Scientist: The target is the DUF1707 domain-containing protein from Actinopolymorpha rutila, or possibly one domain of it: MTEAMTGAEMFLVRIGDAERGTCLDALTEHHRYGRLSAEECDRRQQAALEALTAADLGRLVADLPSLPTGVDRRVRRLAAR

The starting antibody Fv, numbered sequentially along each chain, is: VH: DVQLQESGPGLVKPSQSLSLTCSVTGYSITSIDEWNWIRQFPGNKLEWMGYIDDNGDTNYNPSLKNRVSITRDTSKNQFFLKLNSVTAEDTARYYCTREDFLIFYWGQGTLVTVSA VL: DIVMTQSQKFMSTSVGDRVSITCKASQNIFQGLAWYQQKPGQSPKLLIYSASSRATGVPDRFTGSGSGTDFTLTINNMKSEDLADYFCQQSHNDPYTFGAGTKLELK

This is the structural model for those sequences.
């Protein structure tokens, strides 16, 4: 959380390592629940590591059913921002 | 400058219900966050009781789900704890918290003693 | 439920020391761990979230490390105001759970 956000960035909220890490963990949980193959999980996790915005992270779980975990809830709530 | 303040009776008799209010200032409880109750027993053990979120949906600790309910009044910017059928084991300091992603902001806590 | 274990209930230390407090999770919680400081009569104060991220206003002598199941809070150059109870908490899975705490005491 070291970058300043500007009002010029419309639907974008800049993110840090805590947000990316939370998304990685959520994707692992979705794989454990059988919603993602190992290959698709790896692909989405790579995309999470490269993400620049909260919207980038949210898209990586948007097509998946919700999980009763804190990590999934937090990633989805980033996208609502 | 967000502040959370717990209030309610400090003494409750066994078998009655414990009712507490969390008053929030400086931030709306309908903003995207979770609003938790956490209690701390004598001996310092902490227990998460549950939350109500910005949509009004609740999530409770399974160990308490039959006794606990969390509600809110958005017009007063307050949320509430009700714990039914209390015993001496429910004696604790009760905290309300704002959960913003991974960061919890804590009220001062209020001591509730359950005693005849 | 994920059980959070702080194996030392008490630790004796001296001003200026480097102190390490450990916390172990009963299953993988990745980086979903926070550390709190609590002084008598006060509410818990967040020190570290996401295993290693320092909360605003927390002195840099407090560092968090670890991931998965084994986590450490380290206090470098211990000061007298650091005498307190320290708790770990996981928020990776519901219900959120806490360690039993470690009390720092002067030798």
């Amino acid at each position: 959380m070291t970058e300043a956000m500007t009002g010029a960035e419309m639907f974008l909220v800049r993110i840090g390592d805590a947000e990316r890490g939370t998304c990685l963990d959520a994707l692992t949980e979705h794989h454990r629940y059988g919603r993602l193959s190992a290959e698709e999980c790896d692909r989405r996790q790579q995309a999470a590591l490269e993400a620049l915005t909260a919207a980038d992270l949210g898209r990586l779980v948007a097509d998946l059913p919700s999980l009763p975990t804190g990590v999934d809830r937090r990633v989805r709530r980033l996208a609502a921002r | 400058d967000v502040q959370l303040q717990e209030s309610g009776p400090g003494l409750v008799k066994p078998s009655q219900s414990l009712s507490l209010t969390c008053s929030v200032t400086g931030y709306s409880i309908t903003s995207i966050d979770e609003w938790n109750w956490i209690r701390q027993f004598p001996g310092n053990k902490l227990e998460w009781m549950g939350y109500i979120d910005d949509n009004g949906d609740t999530n409770y600790n399974p160990s308490l789900k039959n006794r606990v309910s969390i509600t809110r009044d958005t017009s007063k910017n307050q949320f509430f704890l009700k714990l039914n059928s209390v015993t001496a084991e429910d004696t604790a300091r009760y905290y309300c918290t704002r959960e913003d992603f991974l960061i919890f902001y804590w009220g001062q806590g209020t001591l509730v003693t359950v005693s005849a | 439920d994920i059980v959070m274990t702080q194996s030392q209930k008490f630790m004796s230390t001296s001003v200026g020391d480097r102190v390490s407090i450990t916390c172990k999770a009963s299953q993988n919680i990745f980086q979903g761990l926070a550390w709190y400081q609590q002084k008598p009569g006060q509410s818990p104060k967040l020190l570290i979230y996401s295993a290693s991220s320092r909360a605003t206003g927390v002195p840099d002598r407090f560092t968090g490390s670890g991931s998965g199941t084994d986590f450490t809070l380290t206090i470098n150059n211990m000061k007298s105001e650091d005498l307190a109870d320290y708790f770990c908490q996981q928020s990776h899975n519901d219900p959120y759970t806490f360690g039993a705490g470690t009390k720092l005491e002067l030798k």

Colleague: All structures and effects on binding here are computed estimates, and none has been tested by experiment.

Scientist: What does the first trial, heavy-chain I32→W in CDR-H1, do?

Colleague: It scores about level with the starting design. Isoleucine rests against target R77, A80 and R81. Tryptophan keeps only R81, adding a backbone hydrogen bond to it, so the larger ring seems to trade contacts without net benefit. The start remains the current lead.

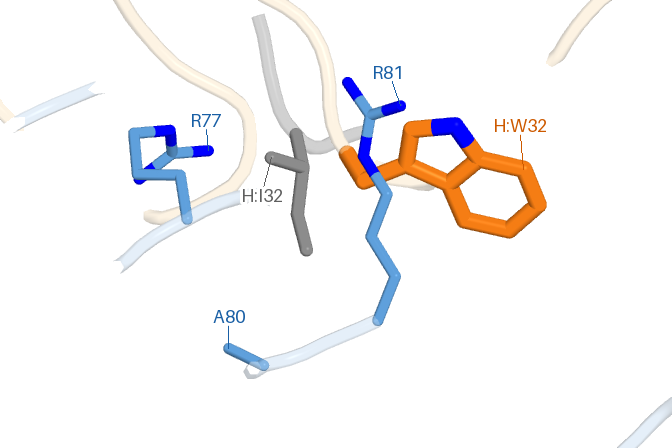
Heavy-chain I32→W beside target R77, A80 and R81, with the old side chain gray, the new one orange and target residues blue. Each close-up shows one of several predicted models, with close polar atoms joined by dashes; some don't hold up in repeat predictions, and the text doesn't count them.

Scientist: And its neighbor, heavy-chain D33→I?

Colleague: The prediction is essentially unchanged, and the mutation is not kept. Either side chain only grazes target R77 and R81. Elsewhere, heavy-chain E99 loses its salt bridge to target R73 and heavy-chain F101 its backbone hydrogen bond to target R74, apparently at little cost.

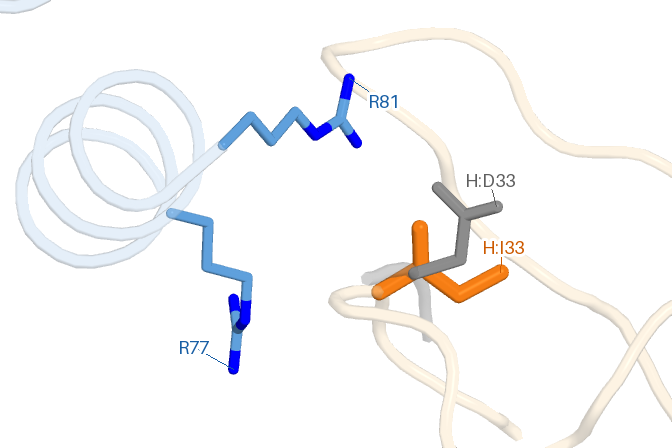
Heavy-chain D33→I with target R77 and R81.

Scientist: In CDR-H3, how does heavy-chain D100→T fare?

Colleague: That is a large predicted loss. Aspartate forms a salt bridge with target R81, which neutral threonine cannot do. The charge may matter, or aspartate may help shape the loop, but the mutant has no reliable placement on the target to tell us which.

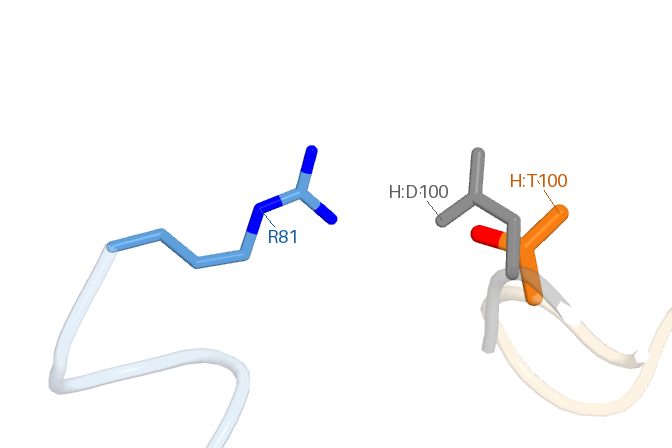
Heavy-chain D100→T with target R81.

Scientist: What about heavy-chain F101→Y, in the same loop?

Colleague: It scores far below the current lead. Phenylalanine nestles among target A18, E19, T22, R74 and L78, and its backbone hydrogen-bonds to R74. With tyrosine, the binder's position becomes uncertain. Perhaps this snug site has no room or partner for an added hydroxyl.

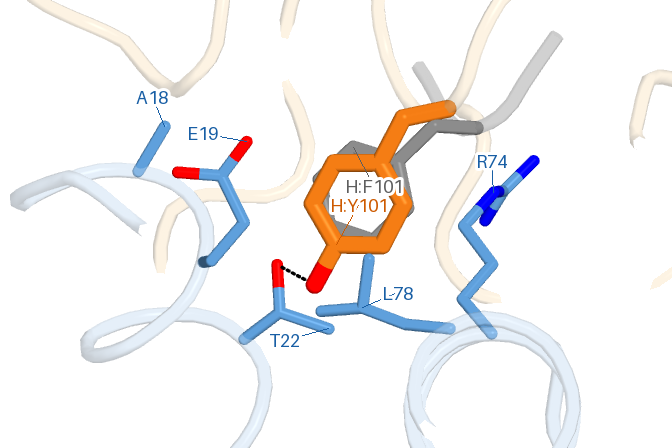
Heavy-chain F101→Y with target A18, E19, T22, R74 and L78.

Scientist: Suppose the mutation is heavy-chain F101→I instead.

Colleague: This too is far inferior by the score, and no trustworthy complex emerges. Isoleucine is nonpolar, but short and branched, so it probably cannot span the same surface. Together, the two variants suggest that the site needs a flat ring of phenylalanine's size. F101 stays.

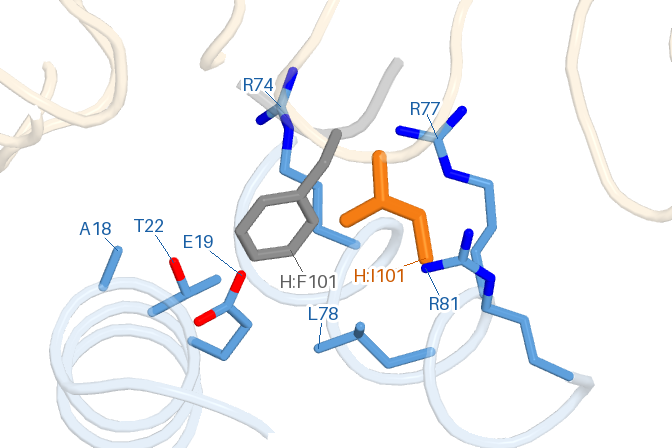
Heavy-chain F101→I with target A18, E19, T22, R74, R77, L78 and R81.

Scientist: Over in CDR-L3, what comes of light-chain H92→Y?

Colleague: It is expected neither to help nor to hurt. Tyrosine preserves histidine's packing against target E29 and V71 and the main-chain hydrogen bond with target G70, and adds a hydrogen bond to E29. One polar ring seems able to replace another, and the current lead keeps histidine.

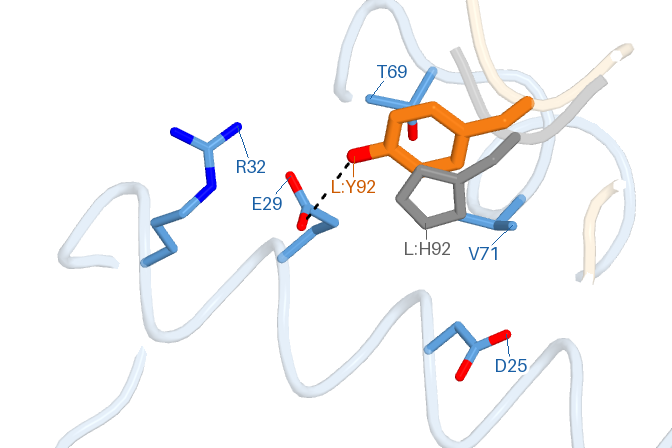
Light-chain H92→Y with target D25, E29, R32, T69 and V71.

Scientist: Next is heavy-chain Y51→P, in CDR-H2.

Colleague: The modelled interface improves, and this becomes the current lead. Tyrosine lies against target R73 and hydrogen-bonds to it, whereas proline makes no lasting contact. Heavy-chain E99 also loses its salt bridge to R73, while light-chain H92 gains a hydrogen bond to target E29. These contacts hardly explain the gain, though removing the ring may let the chains settle differently.

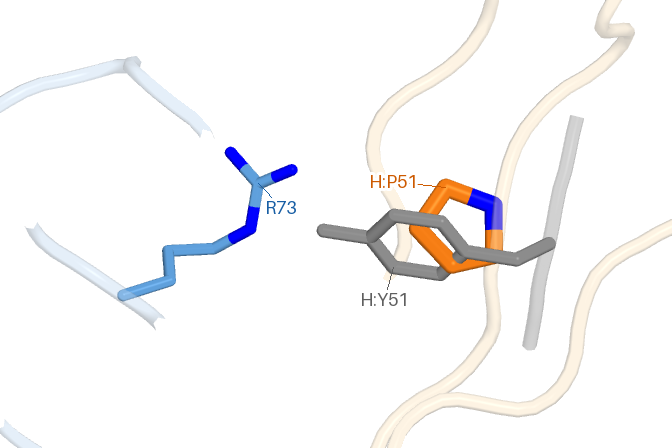
Heavy-chain Y51→P with target R73.

Scientist: With that proline in place, what does light-chain H92→L do?

Colleague: It is expected to hurt badly, so histidine stays. Here H92 hydrogen-bonds to target E29, packs against E29 and V71, and pairs its backbone with those of target G70 and V71. The leucine variant cannot be placed with confidence. Since tyrosine is tolerated in the starting design, a ring, a hydrogen-bonding group or both may be needed.

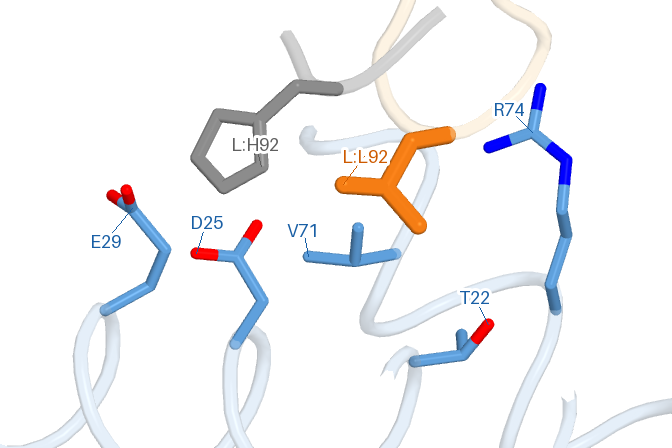
Light-chain H92→L with target T22, D25, E29, V71 and R74.

Scientist: And light-chain N93→D, one residue along?

Colleague: The score hardly moves, and the current lead stands. Asparagine brushes target R32, P68, T69 and G70. Aspartate brushes only the last three, so its charge finds no partner in R32. Light-chain H92 also loses its hydrogen bond to target E29, with little apparent consequence.

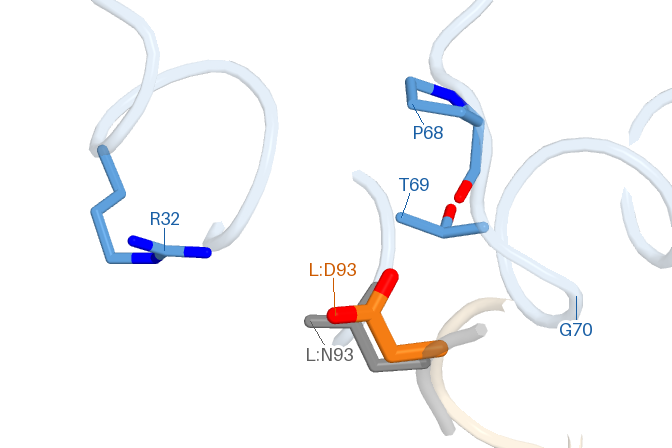
Light-chain N93→D with target R32, P68, T69 and G70.

Scientist: How about light-chain G32→Q in CDR-L1?

Colleague: That brings a predicted gain and joins the proline in the current lead. Glycine has no stable contact, but glutamine reaches across to hydrogen-bond with target D25 and R74 and lie against V71. Its amide both donates and accepts hydrogen bonds, which suits neighboring acidic and basic residues. That plausibly outweighs the loss of heavy-chain F101's backbone bond to R74.

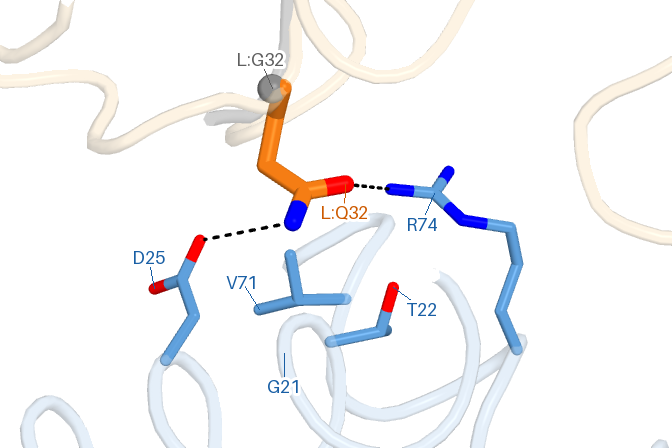
Light-chain G32→Q with target G21, T22, D25, V71 and R74.

Scientist: In that same loop, what happens with light-chain F30→L?

Colleague: The modelled interface deteriorates, so phenylalanine is retained. Both residues lie against target D25 and T28, but heavy-chain F101 loses its contact with target L78. The smaller side chain may brace the binder less well, although the local contacts show no clear cause.

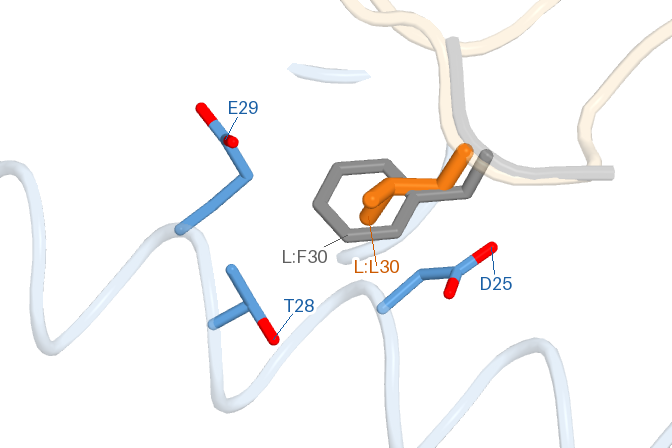
Light-chain F30→L with target D25, T28 and E29.

Scientist: Back in CDR-H3, what is the effect of heavy-chain L102→D?

Colleague: It falls far below the current lead by the score. Leucine packs against target R74, and aspartate forms a salt bridge with it instead, but the binder shifts. Heavy-chain F101 comes away from target A18, E19 and T22. Light-chain F30 picks up target A18 and G21, and heavy-chain N59 bonds to the backbone of target P68. The new contacts seem a poor exchange for F101's packing.

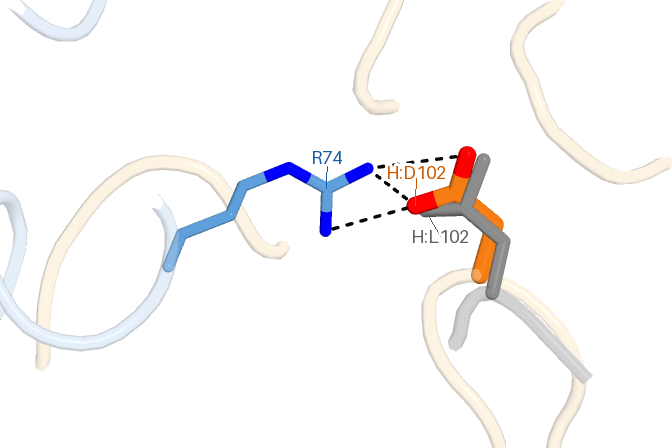
Heavy-chain L102→D with target R74, the old binder overlaid on the new pose.

Scientist: What does heavy-chain I32→V give?

Colleague: No clear predicted gain or loss, so isoleucine remains. In the current lead it touches target R77 and R81. Valine keeps both, adds target A80 and makes a backbone hydrogen bond to R81. With tryptophan also neutral, this position looks tolerant of nonpolar side chains of quite different sizes.

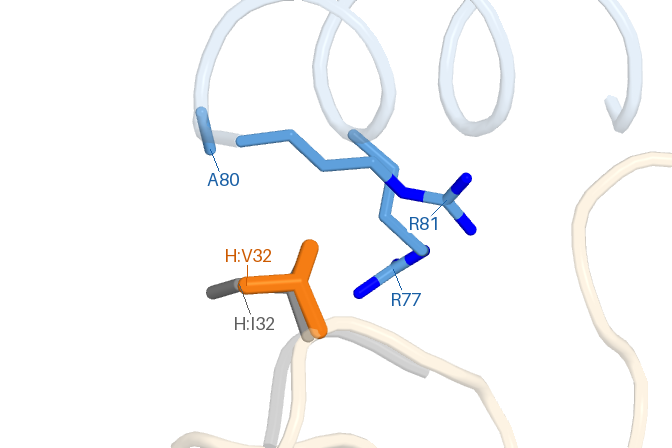
Heavy-chain I32→V with target R77, A80 and R81.

Scientist: And light-chain S50→V, in CDR-L2?

Colleague: It is inferior by the score and is dropped. Serine only skims target A18, while valine packs against it. Meanwhile, heavy-chain I32 loses its packing on target R77, and heavy-chain E34 its salt bridge to that residue. Extra bulk on one side may tilt the binder away on the other.

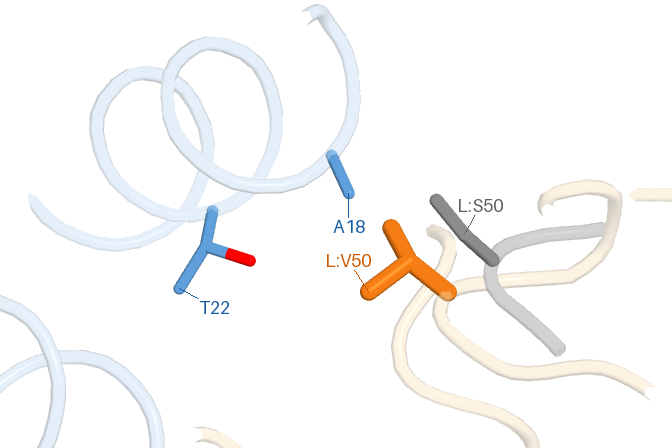
Light-chain S50→V with target A18 and T22.

Scientist: How does light-chain N93→D behave now that light-chain Q32 is present?

Colleague: It again scores about the same, and asparagine stays. In place of faint contacts with target T69 and G70, aspartate brings a negative charge near target E29. Light-chain D94 gains a hydrogen bond to the T69 backbone, but light-chain Q32 loses its bond to target D25, and light-chain H92 its main-chain bond to G70. The changes appear to cancel.

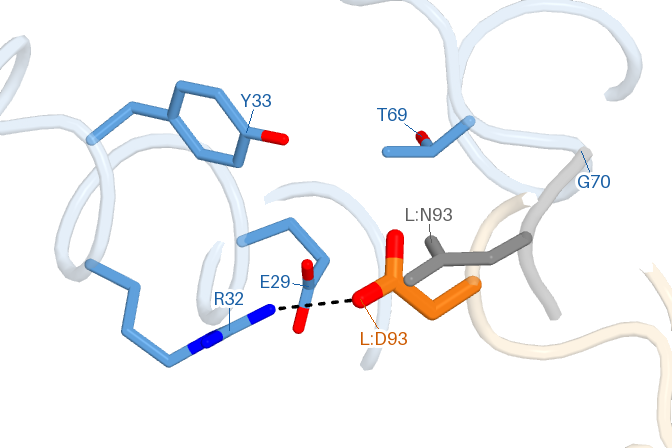
Light-chain N93→D with target E29, R32, Y33, T69 and G70.

Scientist: What about light-chain I29→F, in CDR-L1?

Colleague: It scores above the current lead and replaces it. Both side chains make only glancing contact with target D25, so the effect is probably indirect, through the loop's shape. Light-chain F30 moves its packing from target D25 and T28 to G21, light-chain Q27 gains a hydrogen bond to target E29, and heavy-chain F101 recovers its backbone bond to target R74.

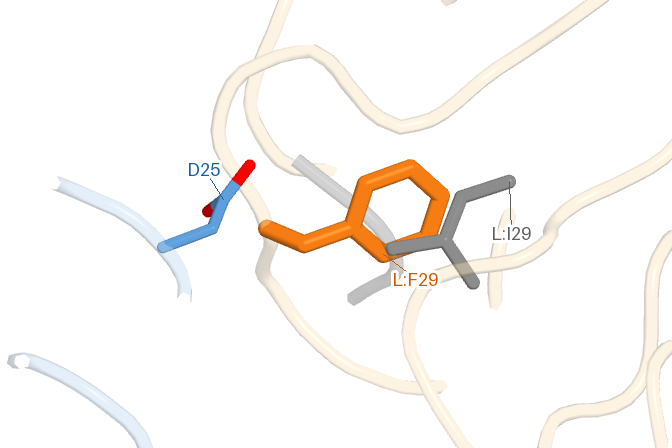
Light-chain I29→F with target D25.

Scientist: Which design is best overall?

Colleague: The one carrying heavy-chain Y51→P, light-chain G32→Q and light-chain I29→F. It scores far above the start, and its interface is predicted with confidence. Its sequence is: VH: DVQLQESGPGLVKPSQSLSLTCSVTGYSITSIDEWNWIRQFPGNKLEWMGPIDDNGDTNYNPSLKNRVSITRDTSKNQFFLKLNSVTAEDTARYYCTREDFLIFYWGQGTLVTVSA VL: DIVMTQSQKFMSTSVGDRVSITCKASQNFFQQLAWYQQKPGQSPKLLIYSASSRATGVPDRFTGSGSGTDFTLTINNMKSEDLADYFCQQSHNDPYTFGAGTKLELK

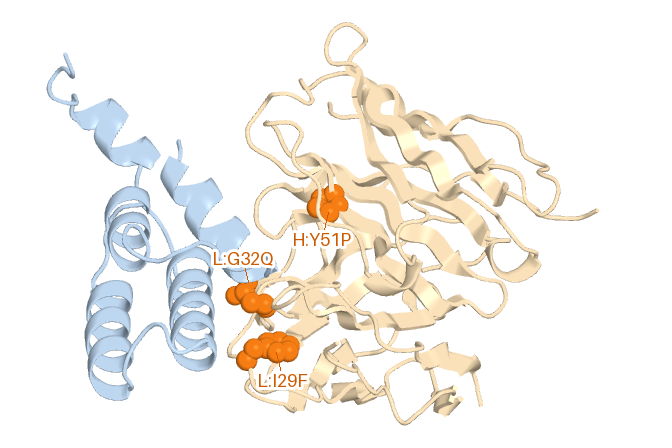
The whole final complex, with the target pale blue, the binder pale orange and side chains that differ from the start as orange spheres.

Scientist: So what does this target want from a binder?

Colleague: The predictions favor acidic side chains facing its helical arginines: heavy-chain E34, D53 and D54 for target R77, heavy-chain E34 and light-chain D94 for R73, and heavy-chain E99 for R74. Target R74 also takes hydrogen bonds from light-chain Q32, S91 and Y96, and nonpolar packing from heavy-chain F101 and L102. Aspartate is preferred to threonine at heavy-chain 100, although its salt bridge is not seen in the final model.

Along target A18 to E29, they favor phenylalanine at heavy-chain 101 and light-chain 30, glutamine at light-chain 32 to reach D25, and a polar ring at light-chain 92 beside E29. Proline at heavy-chain 51 and phenylalanine at light-chain 29 seem to help indirectly, while heavy-chain 32 and 33 and light-chain 93 tolerate the changes tried.

They argue against tyrosine or isoleucine at heavy-chain 101, aspartate at heavy-chain 102, leucine at light-chain 30 or 92, and valine at light-chain 50. A new contact, even a salt bridge, is expected to hurt if it costs better ones elsewhere.